The starting design is a 79-residue minibinder against the CheX protein from Rhodobacterales. All structures and binding effects described here are computed predictions, not measurements.

Target sequence: MMTITYKLPGHLDSAVAAPLASELTDRCGQPICIDAGEVTFVGTLPLQILVAARKQWAEDEQSFQIAPLSQAFVASVEGLGVSLQDINATDTGLAAGEGRA

Starting design: SRDPRVRRAVRELLAALAVLERASRDPEARRILRRLRRELRRRRRSLSREEFRGYRAGIVYVMRAVARSEGPEVLAALQ

This is the structural model for those sequences.
């Protein structure tokens, strides 16, 4: 089973909630990797959509991961009181690509 | 919002979120729903009709995902 990649838009506020929900619905039922590398901001509703999507993928027993991450994505998520673990977000790509250059 | 249809729909969403929160046994699900109720209350006066369509779709997505992860009893509470 191939993992689908989905790239998040840069600014995740309530205006993108509908397309975000639609894209996640269209991709359910298979492993997914969500690219958050160009994200500049995450608002409350998009964040809760991502948390909910992680729960849905877990219920479907399909892999769900968010990588790479931007600094702004991390700051937004943690600033809203959600841990990166809650959405299976890892900075593996971010740490490898960003930290030591 | 000044649109009475939007205001009524917001009240209906808030009621549905409250029902689901009361039915949920998972603390994570309850936190998600409380955050959405707070956010919707904060935004209800400022949401235009256009903004509300997208906002509503996002909230409905979250509600269905939470309900499904909780199981059939909780899913039935939405319907």
């Amino acid at each position: 089973m191939m993992t689908i990649t989905y790239k998040l838009p840069g600014h995740l506020d309530s205006a993108v909630a509908a397309p975000l929900a639609s894209e996640l619905t269209d991709r359910c039922g298979q492993p997914i990797c969500i690219d958050a590398g160009e994200v500049t901001f995450v608002g409350t509703l998009p964040l809760q959509i991502l948390v909910a999507a992680r729960k849905q993928w877990a219920e479907d027993e399909q892999s769900f991961q968010i990588a790479p991450l931007s600094q702004a994505f991390v700051a937004s998520v943690e600033g809203l009181g959600v841990s990166l673990q809650d959405i299976n977000a890892t900075d593996t790509g971010l740490a490898a690509g960003e930290g030591r250059a | 919002s000044r649109d009475p249809r939007v205001r009524r729909a917001v009240r209906e969403l808030l009621a549905a979120l409250a029902v689901l929160e009361r039915a949920s046994r998972d603390p994570e699900a309850r936190r998600i729903l409380r955050r959405l109720r707070r956010e919707l209350r904060r935004r209800r006066r400022s949401l235009s009709r256009e903004e509300f369509r997208g906002y509503r779709a996002g909230i409905v997505y979250v509600m269905r995902a939470v309900a499904r992860s909780e199981g059939p009893e909780v899913l039935a509470a939405l319907q």

The binder docks through its second and third helices. Its Ile32, Leu36, Tyr55, Tyr61, Val62 and Ala65 cover a largely nonpolar target surface that includes Leu45, Gln48, Ile49, Val51 and Ala52. Around this patch, binder Asp26 and Glu28 form salt bridges with target Lys55, and binder Arg68 with target Asp60. Each mutant is built on and compared with the best design so far, called the reference.

## A65K and R68D

With A65K and R68D, the binder may well bind far less avidly. Lys65 gains a hydrogen bond to target Gln56, but Asp68 gives up the salt bridge to target Asp60, and binder Tyr61 loses target Leu24. Reversing a charge near an acidic residue is a likely cost, though neither mutation is tested alone.

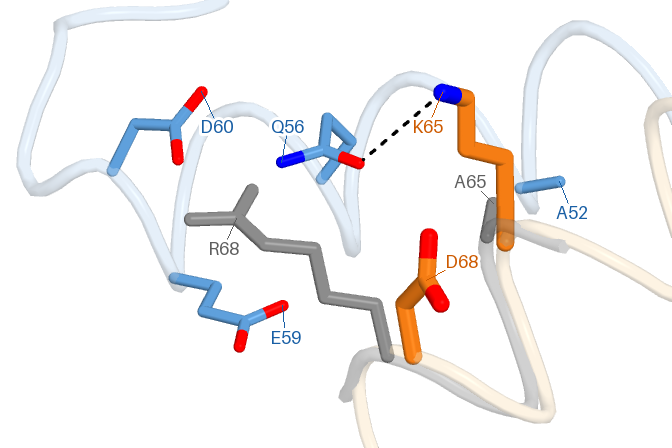
A65K and R68D near target Ala52, Gln56, Glu59 and Asp60, with old side chains gray, new ones orange and target residues blue. Only one of the repeated predictions is pictured each time, with dashes for its possible hydrogen bonds; the text follows the consensus of the predictions, so the two can differ.

## Y55R and Y61R

With Y55R and Y61R in place, predicted binding is much worse, and no reliable complex emerges. Tyr55 lies against target Ser14 and Leu45, while Tyr61 rests among target Ala21, Leu24, Ile49, Ala52 and Ala53. Charged arginines probably suit these mostly nonpolar surroundings poorly.

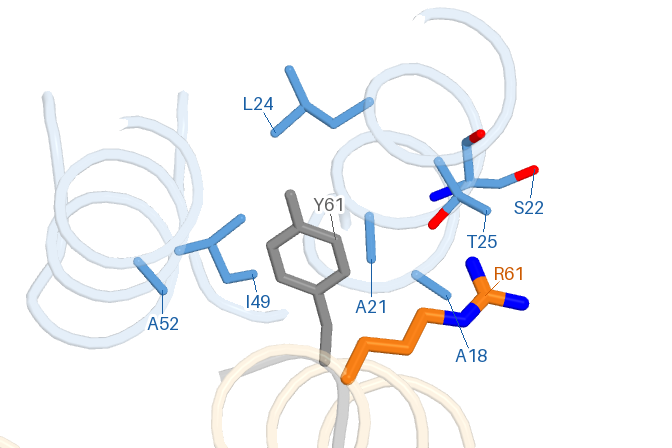
Y61R overlaid on the reference pose, near target Ala21, Leu24, Ile49 and Ala52.

## G58Q

The G58Q mutant should bind far less avidly than the reference. Gly58, in helix 3, only grazes target Ala17, Leu45 and Ile49, and the mutant cannot be placed with confidence. The helix may approach the target too closely here to admit a glutamine.

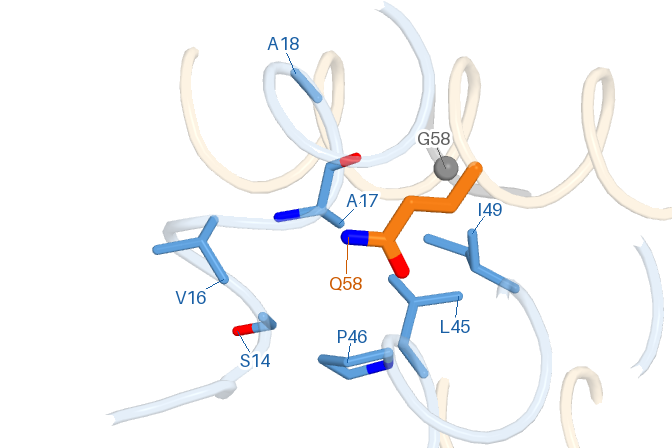
G58Q overlaid on the reference pose, near target Ala17, Leu45 and Ile49.

## I32E and G58S

By the model's reckoning, the I32E/G58S mutant is a much weaker binder, with no well-defined position on the target. Glutamate puts a charge where Ile32 meets target Gln48 and Val51, and serine adds bulk at binder position 58. Either could be responsible.

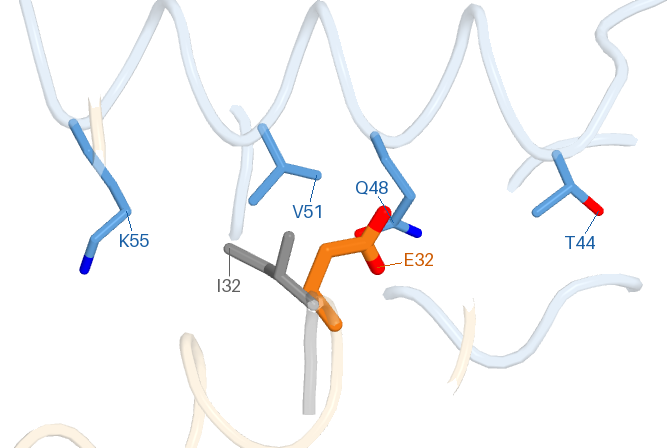
I32E overlaid on the reference pose, near target Gln48, Val51 and Lys55.

## A57E and Y61W

With A57E and Y61W, the binder is expected to bind more avidly, and this mutant becomes the reference. Trp61 keeps the tyrosine's nonpolar partners and adds a hydrogen bond to target Thr25. Glu57 touches target Ala18 as alanine did, while binder Val62 loses target Gln48. The indole, a broad ring with a hydrogen-bond donor, is a plausible source of the gain, but its effect is not isolated.

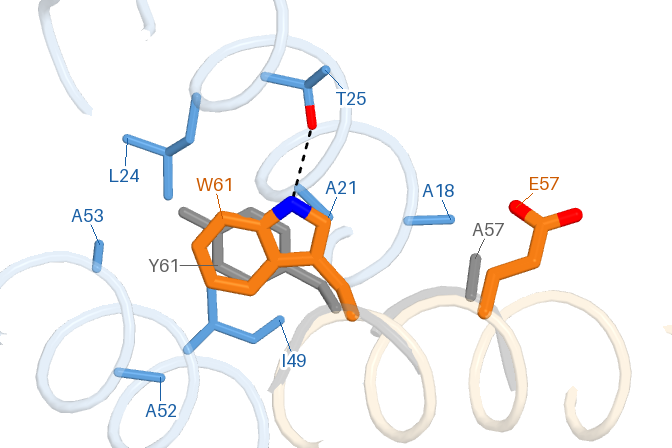
Y61W and A57E near target Ala18, Ala21, Leu24, Thr25 and Ile49.

## R35H and A65G

With R35H and A65G, the binder plausibly binds much worse, and its placement becomes uncertain. Histidine may be too short to replace Arg35, which lies along target Gln48 and hydrogen-bonds to the backbone of target Gly81. Glycine removes the methyl group facing target Ala52 and may also loosen helix 3.

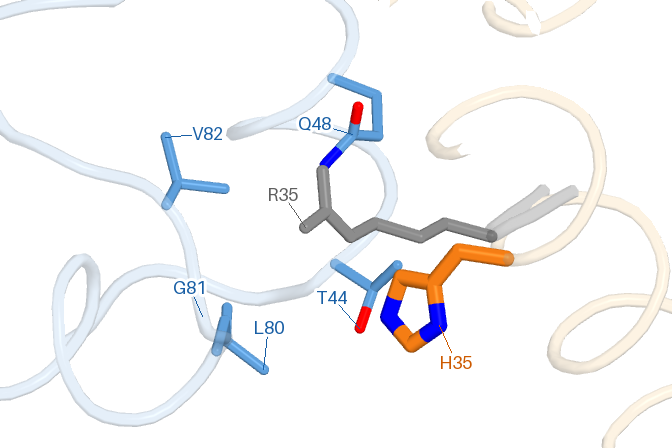
R35H overlaid on the reference pose, near target Gln48 and Gly81.

## E28R and E39R

The E28R/E39R mutant should bind far less avidly than the reference. No dependable docking is found. Glu28 touches target Val51 and pairs with target Lys55, which arginine would likely repel, even if it relieves the like-charge proximity to target Asp86. Replacing Glu39, which rests on target Thr44, may also contribute.

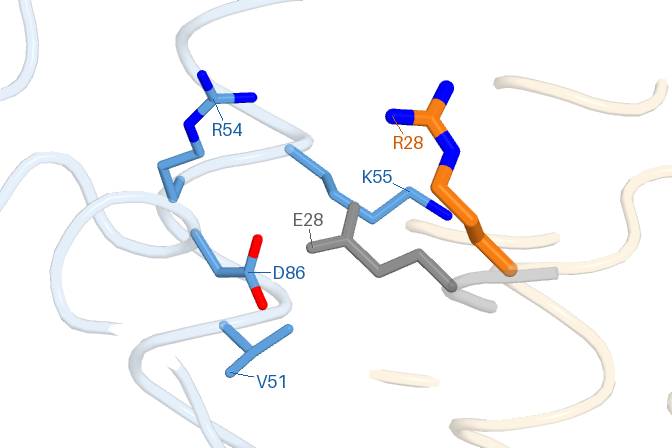
E28R near target Val51, Arg54, Lys55 and Asp86.

## E39T and G58S

The E39T/G58S mutant is computed to be a much weaker binder and lacks a credible pose. Threonine may fall short of target Thr44, and it favors helices less than glutamate does. Crowding by Ser58 is again possible, but the two effects cannot be separated.

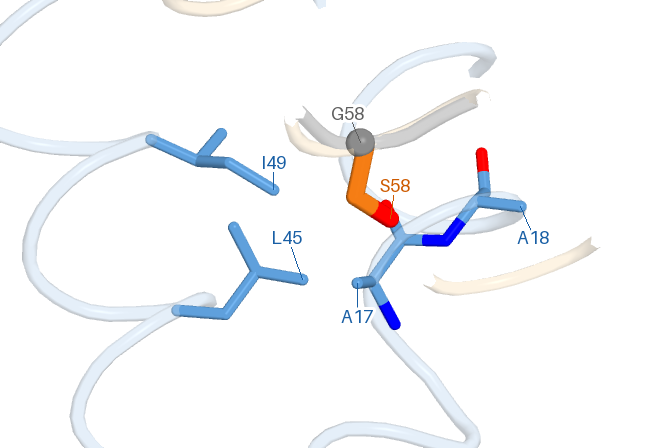
G58S overlaid on the reference pose, near target Ala17, Ala18, Leu45 and Ile49.

## Y55F and I59K

With Y55F and I59K, the binder may well bind far less avidly. Both Tyr55 and Ile59 contact target Leu45 in the reference, whereas the mutant's arrangement is unresolved. Phenylalanine removes only a hydroxyl, so a lysine charge beside that leucine seems the likelier problem.

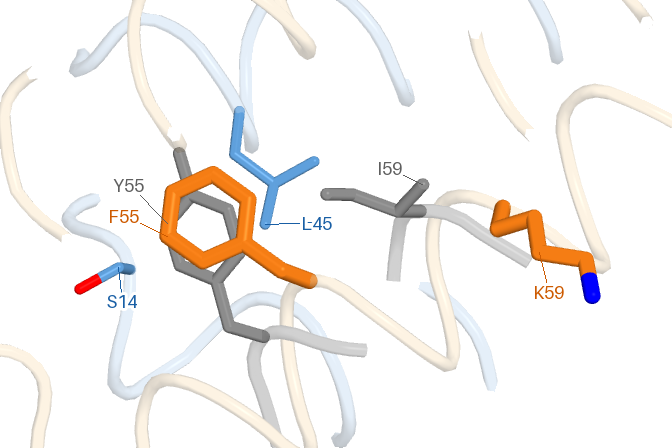
Y55F and I59K overlaid on the reference pose, near target Ser14 and Leu45.

## Y55W and G58Y

With Y55W and G58Y in place, modelled binding is much worse, and no trustworthy complex forms. Both mutations add bulk near target Leu45. A tyrosine ring probably overfills the space at binder position 58, consistent with G58Q.

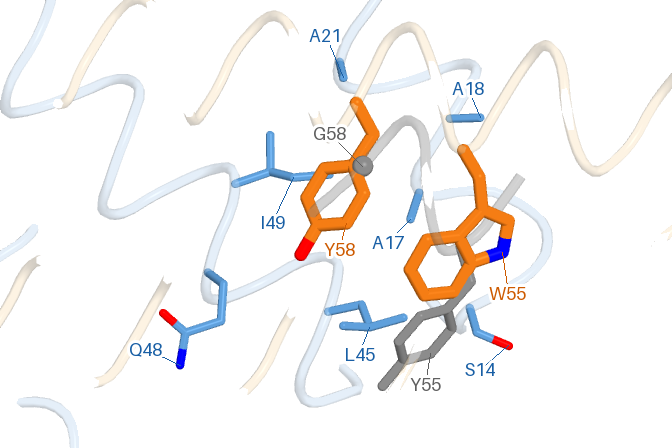
G58Y and Y55W near target Ser14, Ala17, Leu45 and Ile49.

## A65V

The A65V mutant is predicted to bind more avidly and becomes the reference. Val65 keeps the contact with target Ala52 and also reaches target Gln56, although binder Trp61 no longer touches that alanine. A modestly larger nonpolar side chain appears to fill available space along the target helix.

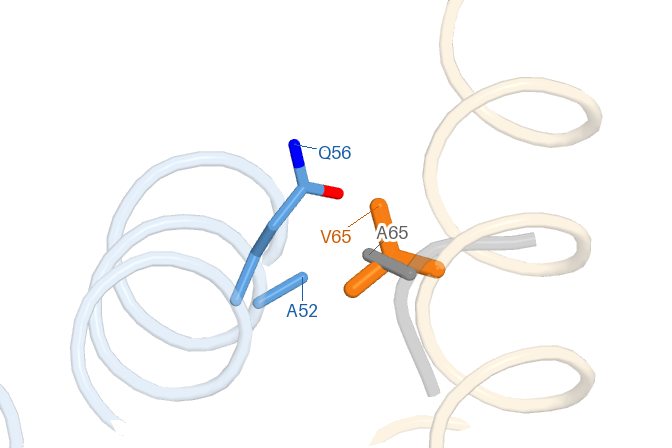
A65V near target Ala52 and Gln56.

## V62K and S69F

By the model's reckoning, the V62K/S69F mutant is a far weaker binder with no settled orientation. Val62 sits against target Ile49 and Ala52, where lysine would probably bury a charge. Phenylalanine adds a large ring where Ser69 only skims target Lys55 and Glu59.

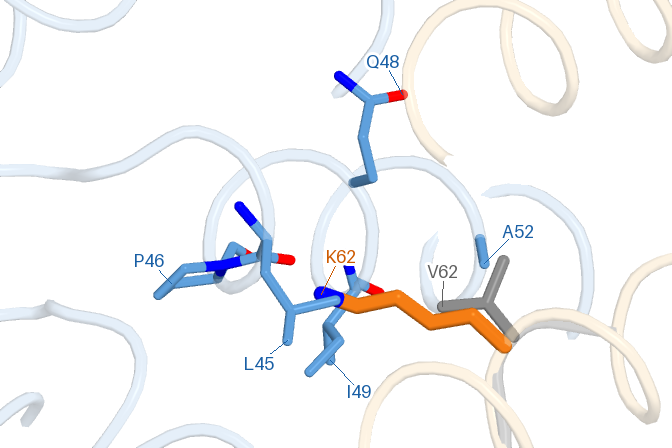
V62K overlaid on the reference pose, near target Gln48, Ile49 and Ala52.

## L36I

With L36I, the binder may well bind about as before, and the reference keeps Leu36. Isoleucine contacts the same target residues, Leu45 and Gln48, suggesting that either branched aliphatic side chain serves.

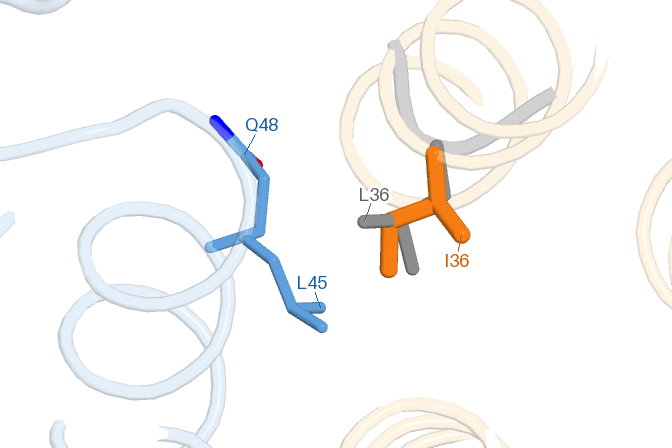
L36I near target Leu45 and Gln48.

## L36E and V65A

With L36E and V65A, the binder plausibly binds much worse and cannot be docked reliably. V65A undoes the earlier gain beside target Gln56. Glu36 probably adds a penalty by bringing a carboxylate against target Leu45.

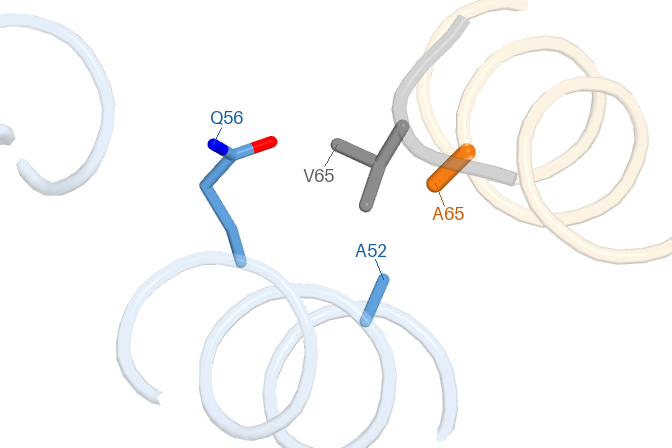
V65A near target Ala52 and Gln56.

## S69A

The S69A mutant should bind about as the reference does, and it is not carried forward. Alanine, like serine, only brushes target Lys55 and Glu59, so the hydroxyl appears to contribute little.

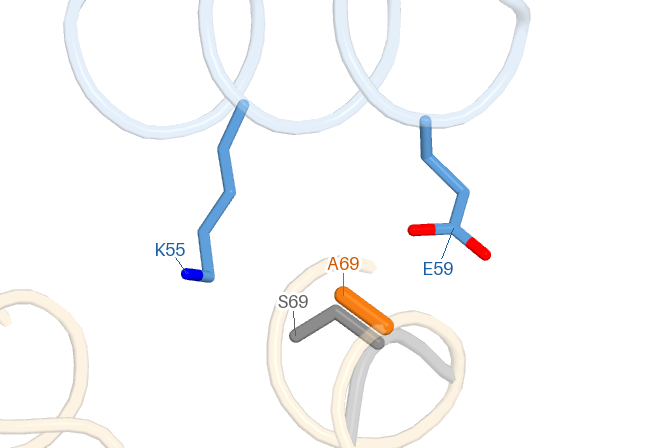
S69A near target Lys55 and Glu59.

## A29N and Y55N

The A29N/Y55N mutant is computed to be a stronger binder and becomes the reference. Asn29 hydrogen-bonds to target Lys55, which alanine hardly reached, while Asn55 keeps target Leu45 but gives up target Ser14. Binder Ile32 now also meets target Lys55, and binder Trp61 regains target Ala52. Fuller engagement of the lysine may explain the gain, though neither mutation can be credited alone.

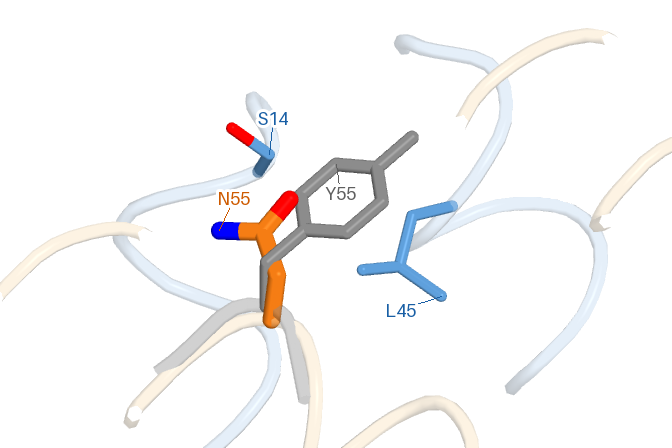
Y55N near target Ser14 and Leu45.

## G58R

With G58R, the binder is expected to bind far less avidly. Arg58 contacts target Ala17, Ala18, Ala21, Leu45 and Ile49, but binder Glu57, Ile59 and Trp61 lose target Ala18, Leu45 and Leu24, respectively. The arginine seems to wedge a charge into a nonpolar site at its neighbors' expense.

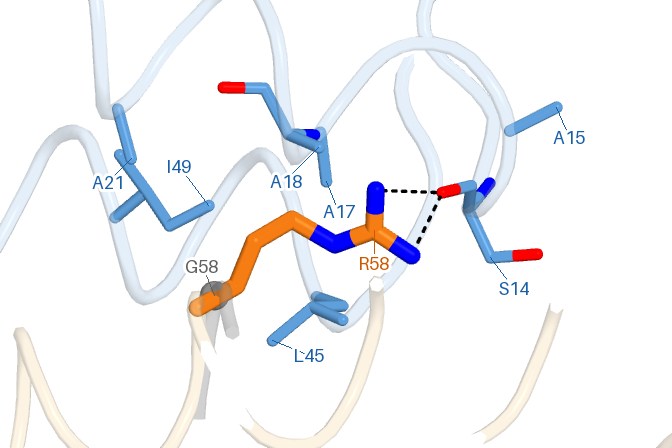
G58R near target Ala17, Ala18, Ala21, Leu45 and Ile49.

## L36Y and G58A

With L36Y and G58A in place, predicted binding is much worse. Tyr36 keeps leucine's partners and hydrogen-bonds to the backbone of target Leu45, and Ala58 sits against target Ala17, Leu45 and Ile49. The only loss is between binder Trp61 and target Leu24, so the contacts do not readily explain so large a drop.

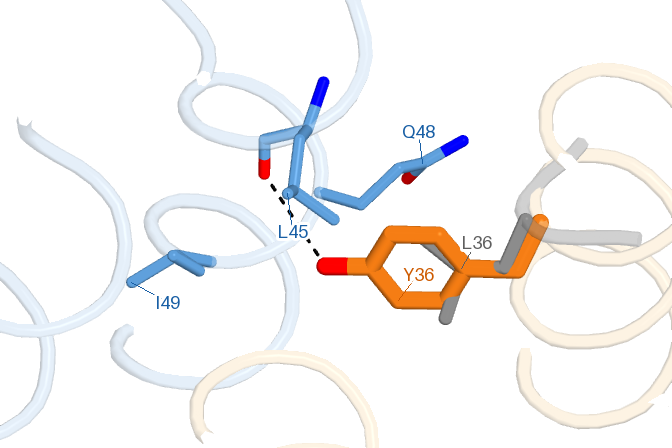
L36Y near target Leu45, Gln48 and Ile49.

## Final design

The best design carries A29N, Y55N, A57E, Y61W and A65V. Its interface is modelled with confidence, and it is predicted to bind far better than the starting design.

Final sequence: SRDPRVRRAVRELLAALAVLERASRDPENRRILRRLRRELRRRRRSLSREEFRGNREGIVWVMRVVARSEGPEVLAALQ

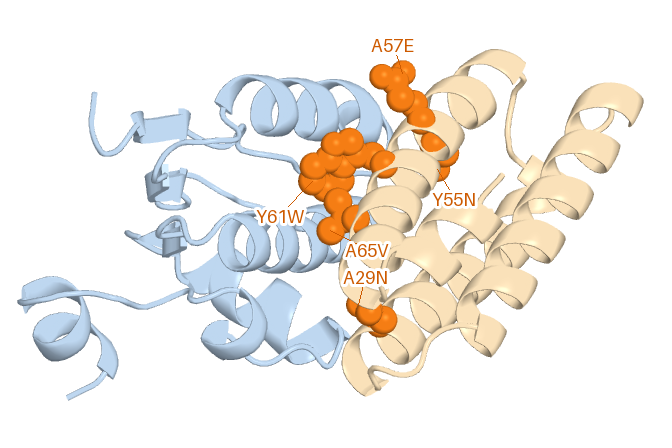
The final complex, with the target pale blue, the binder pale orange and side chains that differ from the start as orange spheres.

## What the target favors

The predictions favor a nonpolar core built from binder Ile32, Leu36 (or isoleucine), Ile59, Trp61, Val62 and Val65, covering the target helix from Leu45 to Gln56. Position 61 suits a large aromatic that can also hydrogen-bond to target Thr25, and position 65 prefers valine to alanine. Position 58 is best left as glycine: every mutant that replaces it fares far worse, although only glutamine and arginine are tested alone. Position 55 need not be aromatic, and position 69 accepts serine or alanine.

Around the core, the favored design is polar. Binder Asp26, Glu28 and Asn29 engage target Lys55, binder Arg68 pairs with target Glu59 and Asp60, and binder Arg35 and Arg43 hydrogen-bond to the target's Gly81 backbone and Ser14, respectively. Largely on the evidence of paired mutations, the predictions argue against placing charges in the core or reversing those that form the salt bridges.